User: The target is a DUF4142 domain-containing protein from Pseudomonadota.

Target sequence: MRRMAMIAVTVLLAGPAAAQSVGEKTGVNSLIGVSPSTADFVSQAGISDLFEIQTSRLAAERSDAATKAYAQQMITDHEKTTAEMKAMVQGGKVQATLPTALDSAHQGKLDSLKGLQGDAFTKQYHGDQVKAHKDAVDLFQRYAKGGDNPDLKAWAAKTQPALEHHLKMAQDLDT

Starting binder: MTIEEALARIRRAEGDPDRSLYYDAIVMLVIETRRSRDDPEKRARYRDQLFDVAEALGEDPEDYRPLDR

A model of the two together, with the target as the first chain:
Amino acid sequence: MRRMAMIAVTVLLAGPAAAQSVGEKTGVNSLIGVSPSTADFVSQAGISDLFEIQTSRLAAERSDAATKAYAQQMITDHEKTTAEMKAMVQGGKVQATLPTALDSAHQGKLDSLKGLQGDAFTKQYHGDQVKAHKDAVDLFQRYAKGGDNPDLKAWAAKTQPALEHHLKMAQDLDT
Amino acid sequence: MTIEEALARIRRAEGDPDRSLYYDAIVMLVIETRRSRDDPEKRARYRDQLFDVAEALGEDPEDYRPLDR
């Protein structure tokens, strides 16, 4: 009997960029404080902005006065961050693609919120806002420290204080 | 940032300041009103300031009125 062990090893040239992307998708980068790639940062930051804008449009219509004001601020500020990222991409400073739609995970959270009204909506919106802003602060901190695009790195560092302020307001409202 | 700092920034802003600054002030005023349940004079002042900020934003102050509670 001839034994021919053909191990089809698909050697992906998994350079540092592929390992970095896997680390981001699995959450390992966040755990150990490693920056995402520029492509993964722009994708995640863009999806975060879409989520903030779309959920906050619901909150502006469905929530109490404080939450409405917070939601209007989220729409204003996250439209501004998206416009600033878009300008860097269109100006050639950043080679990445801005997302135009939510991923399935964020779409699921949005759909869950759409099914709620009154206090149930507002309570879940506050919790979602705290989680989303903790994730955004972590993302921006890691890119501001270890990002590989100088213009985007500086922008992430400049933007991070506003996201920390958003997180504090979300926490103060989530009582 | 405190309410007084936020209101001072709004007063110093010339022309049309960033709408985000106005919403920030409204959020802080409502939070501090909630924290001042035992101080009717603070609550009245924060409510007047809330109405002034909403009106300066060009929005209906009634949209930001807390329920009577």

Advisor: Every structure and binding effect here is a computed prediction, not an experimental finding.

User: Are the binder mutations Y to H at position 23 and R to E at position 35 an improvement?

Advisor: No, they are predicted to be a large step backward. Y23 rests against the target's Q72 and Q73, and R35 forms a salt bridge with its D172. The variant cannot be placed reliably. A smaller ring and a reversed charge could each contribute.

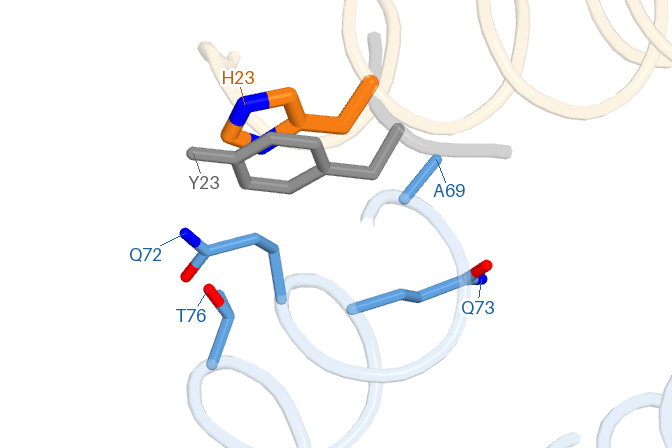
Y to H at position 23, overlaid on the earlier pose near target Q72 and Q73, with the old side chain gray, the new orange and the target blue. Only one of the repeated predictions is pictured each time, with dashes for its possible hydrogen bonds; the text goes by what most predictions agree on, which may be fewer bonds.

User: Does S to N at position 20 reduce binding?

Advisor: Yes, predicted binding falls. S20, on the binder's second helix, hydrogen-bonds to target D77, and the variant's pose is uncertain. Asparagine can also donate hydrogen bonds, but may be too long here.

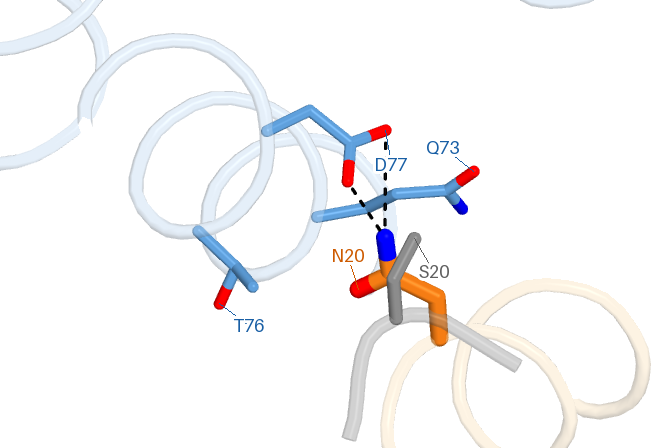
S to N at position 20, near target Q73, T76 and D77.

User: Characterise the effect of Y to F at position 64.

Advisor: Unfavourable: modelled binding suffers. Y64, in a binder loop, lies against target K68 and A69. Phenylalanine keeps the ring but yields no dependable pose, suggesting that the hydroxyl matters.

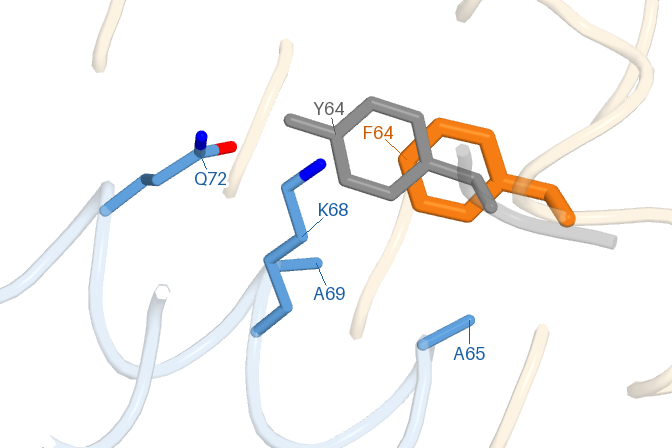
Y to F at position 64, near target K68 and A69.

User: Do I to Y at position 31 and R to H at position 35 improve on the running best?

Advisor: No, the prediction is a step backward. I31 touches target L173 and R35 pairs with target D172, while the variant has no clear placement. Tyrosine may be too bulky, or the mostly neutral histidine a poor partner for aspartate.

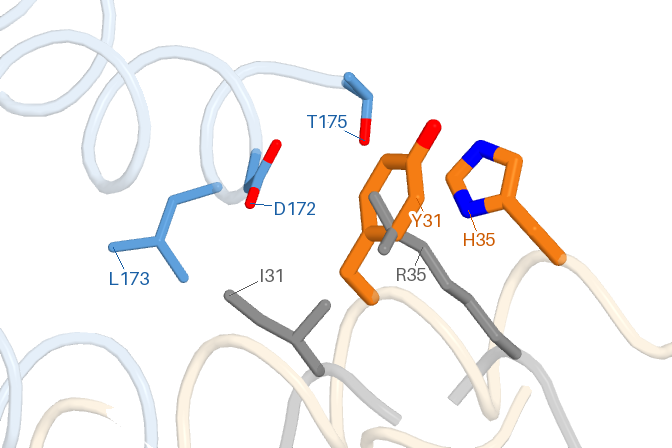
I to Y at position 31 and R to H at position 35, near target D172 and L173.

User: Does Y to F at position 23 reduce binding?

Advisor: Yes, it is expected to. The contacts with target Q72 and Q73 give way to an uncertain pose. Only the hydroxyl is removed, so these polar neighbours may prefer a ring with a polar tip.

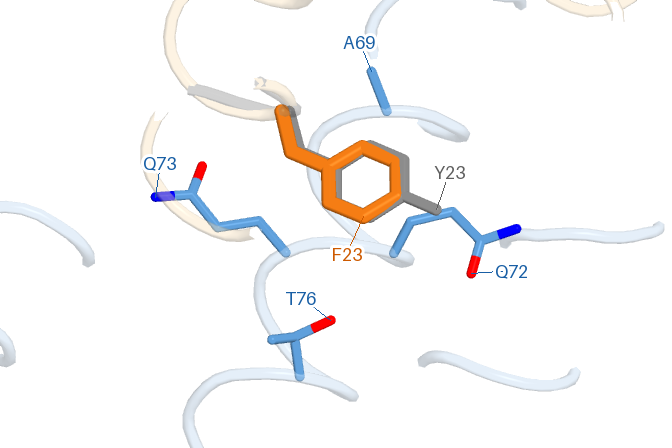
Y to F at position 23, near target Q72 and Q73.

User: What is the effect of Y to K at position 23?

Advisor: Strongly unfavourable: predicted binding suffers badly, with no trustworthy pose. Flexible, charged lysine probably cannot replace the flat face that tyrosine offers target Q72 and Q73. Both ring and hydroxyl appear useful.

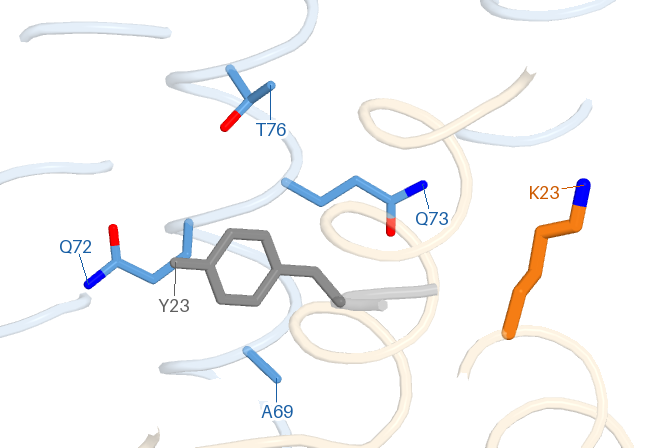
Y to K at position 23, overlaid on the earlier pose near target Q72 and Q73.

User: Is V to L at position 27 an improvement?

Advisor: No, it is a large computed setback. V27 nestles among target A69, Y70 and M169, whereas the variant has no settled placement. Leucine is also hydrophobic but reaches farther, so the space is probably tight.

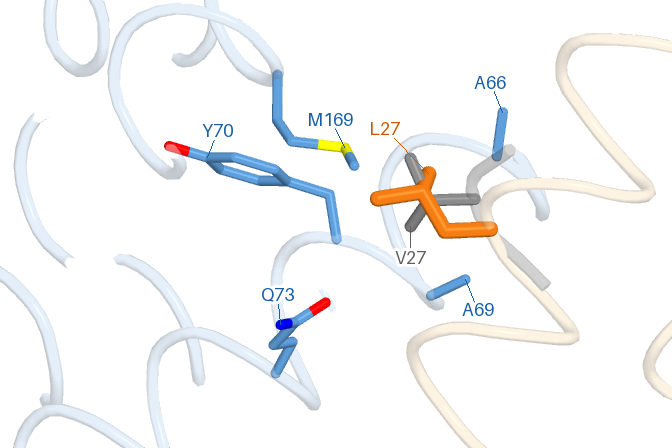
V to L at position 27, near target A69, Y70 and M169.

User: Do I to V at position 26 and Y to I at position 64 reduce binding?

Advisor: Yes, sharply, in the prediction. Both original residues touch target A69, Y64 also meets target K68, and the variant's pose is unreliable. Two smaller side chains may leave this patch poorly covered, though their effects cannot be separated.

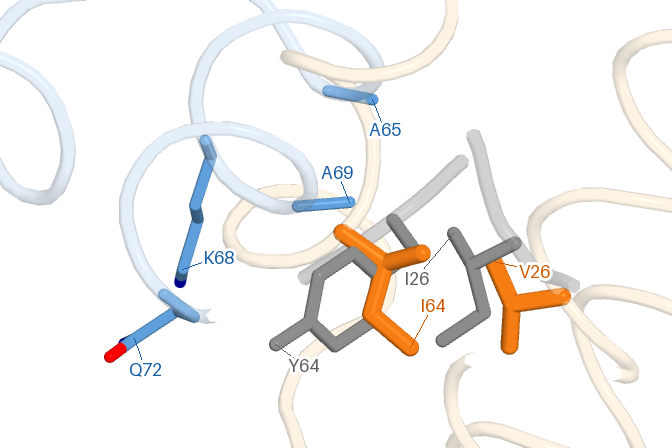
I to V at position 26 and Y to I at position 64, overlaid on the earlier pose near target K68 and A69.

User: Characterise S to G at position 20 together with Y to F at position 23.

Advisor: Very unfavourable: modelled binding drops further than with F23 alone, and no firm pose emerges. Glycine probably adds to the cost by removing the hydroxyl that bonds to target D77, and perhaps by loosening the helix.

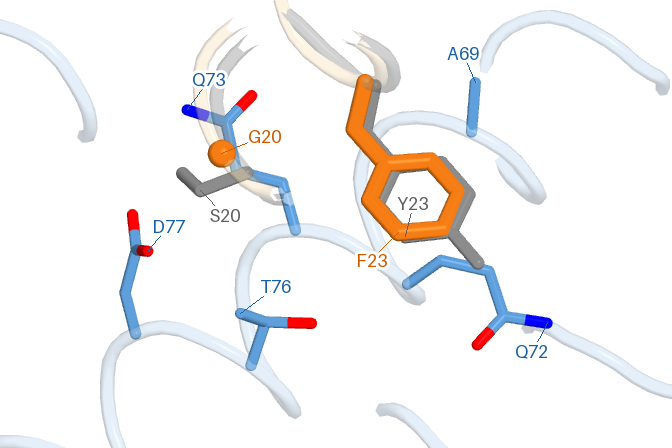
S to G at position 20 and Y to F at position 23, near target Q72, Q73 and D77.

User: Do V to R at position 27 and Y to F at position 64 beat the running best?

Advisor: No, predicted binding is far worse, and the placement is uncertain. F64 alone costs less, which implicates arginine. A long, charged side chain seems ill suited to valine's hydrophobic niche among target A69, Y70 and M169.

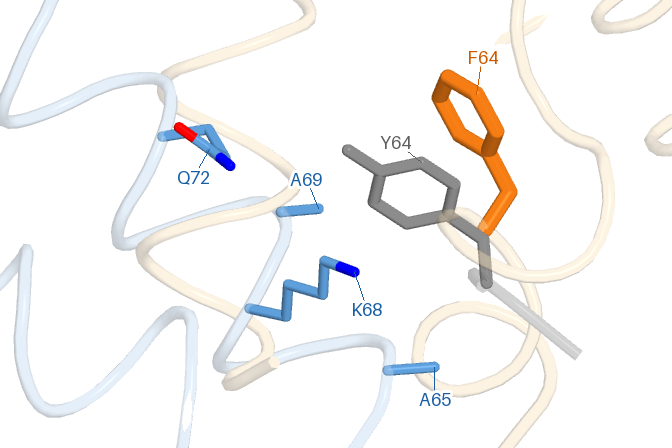
Y to F at position 64, overlaid on the earlier pose near target K68 and A69.

User: Do D to E at position 24 and V to I at position 30 reduce binding?

Advisor: No, they increase predicted binding, and this variant becomes the running best. E24 keeps aspartate's hydrogen bonds to target Q73 and H165 and also reaches M169. I30 keeps valine's contact with target A66 and adds A65. Each extra carbon plausibly extends the fit, but neither mutation can be credited alone.

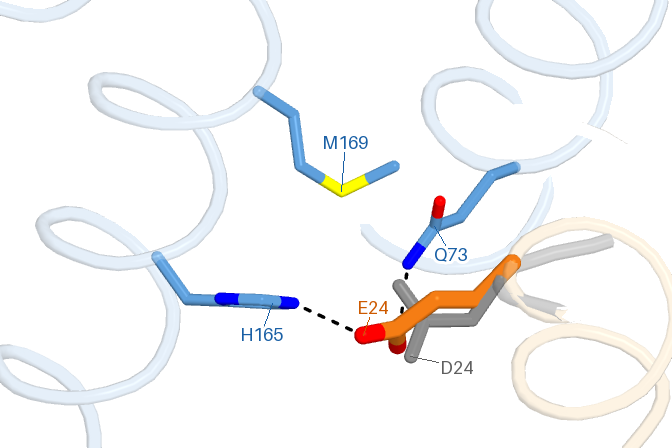
D to E at position 24, near target Q73, H165 and M169.

User: What is the effect of I to W at position 30 with D to E at position 63?

Advisor: Neutral: computed binding is about the same, so neither is kept. W30 retains target A66 but loses A65, and E63 preserves the salt bridge to target K68. Binder R34 trades its salt bridge with target D64 for a hydrogen bond to the backbone of target D172. The changes may offset one another.

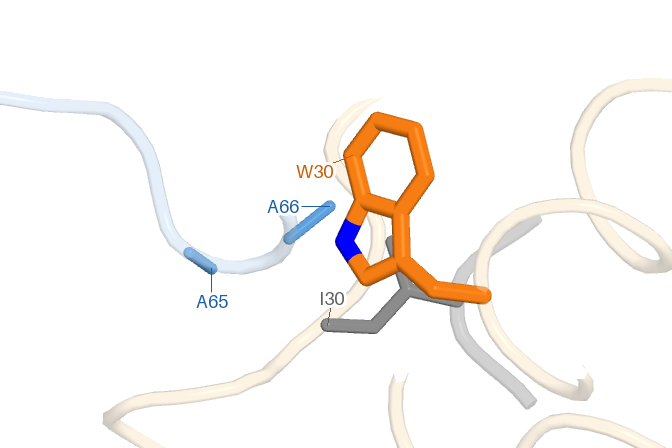
I to W at position 30, near target A65 and A66.

User: Are I to V at position 26 and R to P at position 35 an improvement?

Advisor: No, they are a large predicted step backward, without a credible pose. Valine may lose I26's reach to target A69. R35 only grazes target D172 in the running best, so any cost from proline more likely comes from disrupting the helix.

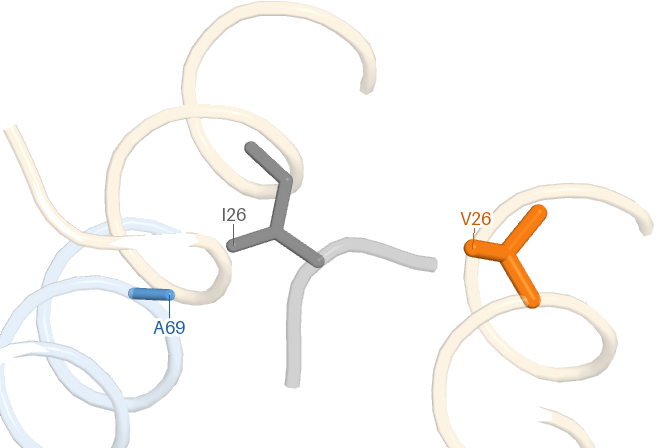
I to V at position 26, overlaid on the earlier pose near target A69.

User: Do Y to E at position 64 and R to P at position 65 reduce binding?

Advisor: Yes, modelled binding falls steeply. Y64's contacts with target K68 and A69 vanish, as does R65's light touch on target A65, and neither replacement finds a lasting partner. Binder D63 also loses its salt bridge to target K68. Losing the ring or stiffening the loop could be responsible.

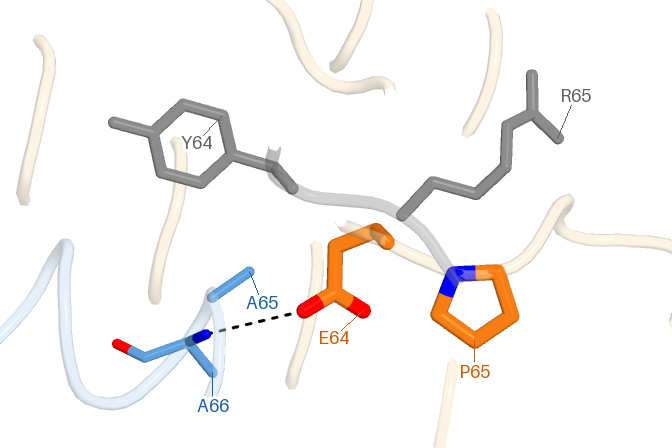
Y to E at position 64 and R to P at position 65, with the old binder overlaid on the new pose near target A65 and A66.

User: Characterise the effect of I to L at position 31.

Advisor: Favourable: predicted binding improves, and L31 joins the running best. Isoleucine sits against target L173, whereas leucine only brushes D172 and L173, and binder D63's salt bridge to target K68 disappears. The contacts do not explain the gain, though leucine's greater preference for helices may help.

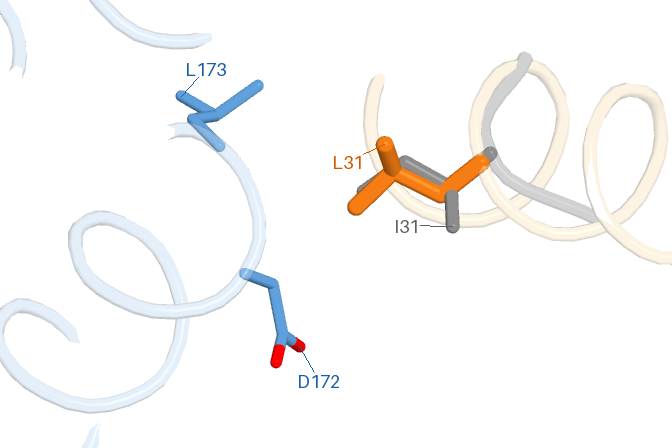
I to L at position 31, near target D172 and L173.

User: Do A to L at position 6 and L to I at position 57 improve on the running best?

Advisor: Yes, the prediction is an improvement, and both are kept. These positions, in the binder's first and third helices, make no sustained target contact before or after. Any benefit is presumably indirect, perhaps through the binder's own packing.

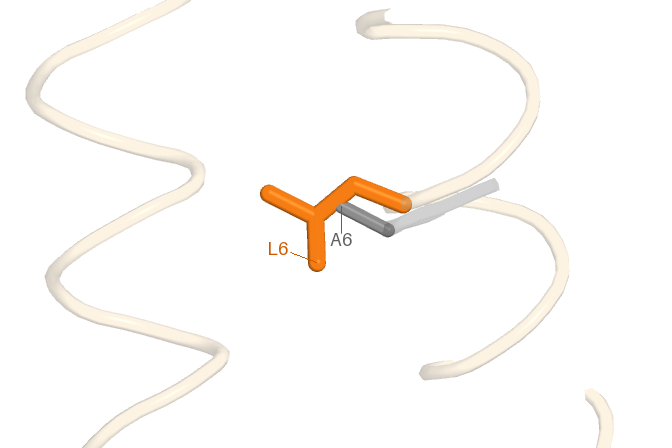
A to L at position 6, with no target residue close enough to draw.

User: Which design is best overall?

Advisor: The one from that round, carrying L6, E24, I30, L31 and I57. It is predicted to bind far better than the start, with a confidently modelled interface.

Its sequence: MTIEELLARIRRAEGDPDRSLYYEAIVMLILETRRSRDDPEKRARYRDQLFDVAEAIGEDPEDYRPLDR

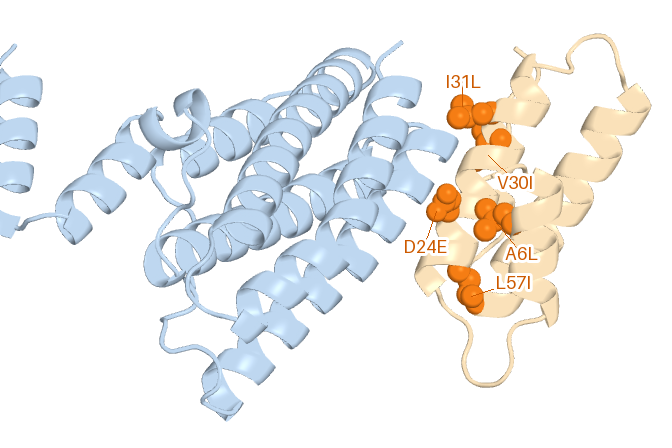
The final complex, with the target pale blue, the binder pale orange and side chains that differ from the start as orange spheres.

User: What does this target want from a binder?

Advisor: The predictions favor a helix with a close-fitting hydrophobic middle: I26 against target A69, compact V27 among target A69, Y70 and M169, and I30 over target A65 and A66. Around it, they favor small, polar S20 bonding to target Q73 and D77, E24 bonding to target Q73 and H165, and R34 pairing with target D64. Tyrosine is preferred at binder position 23, against target Q72 and Q73, and at 64, against target K68 and A69. Leucine suits position 31 despite little contact.

They disfavor replacing either tyrosine, even with phenylalanine, lengthening residue 27, or giving up serine at 20. Valine at 26, proline at 65 and replacements at 35 also warrant caution, although each appears only alongside another mutation.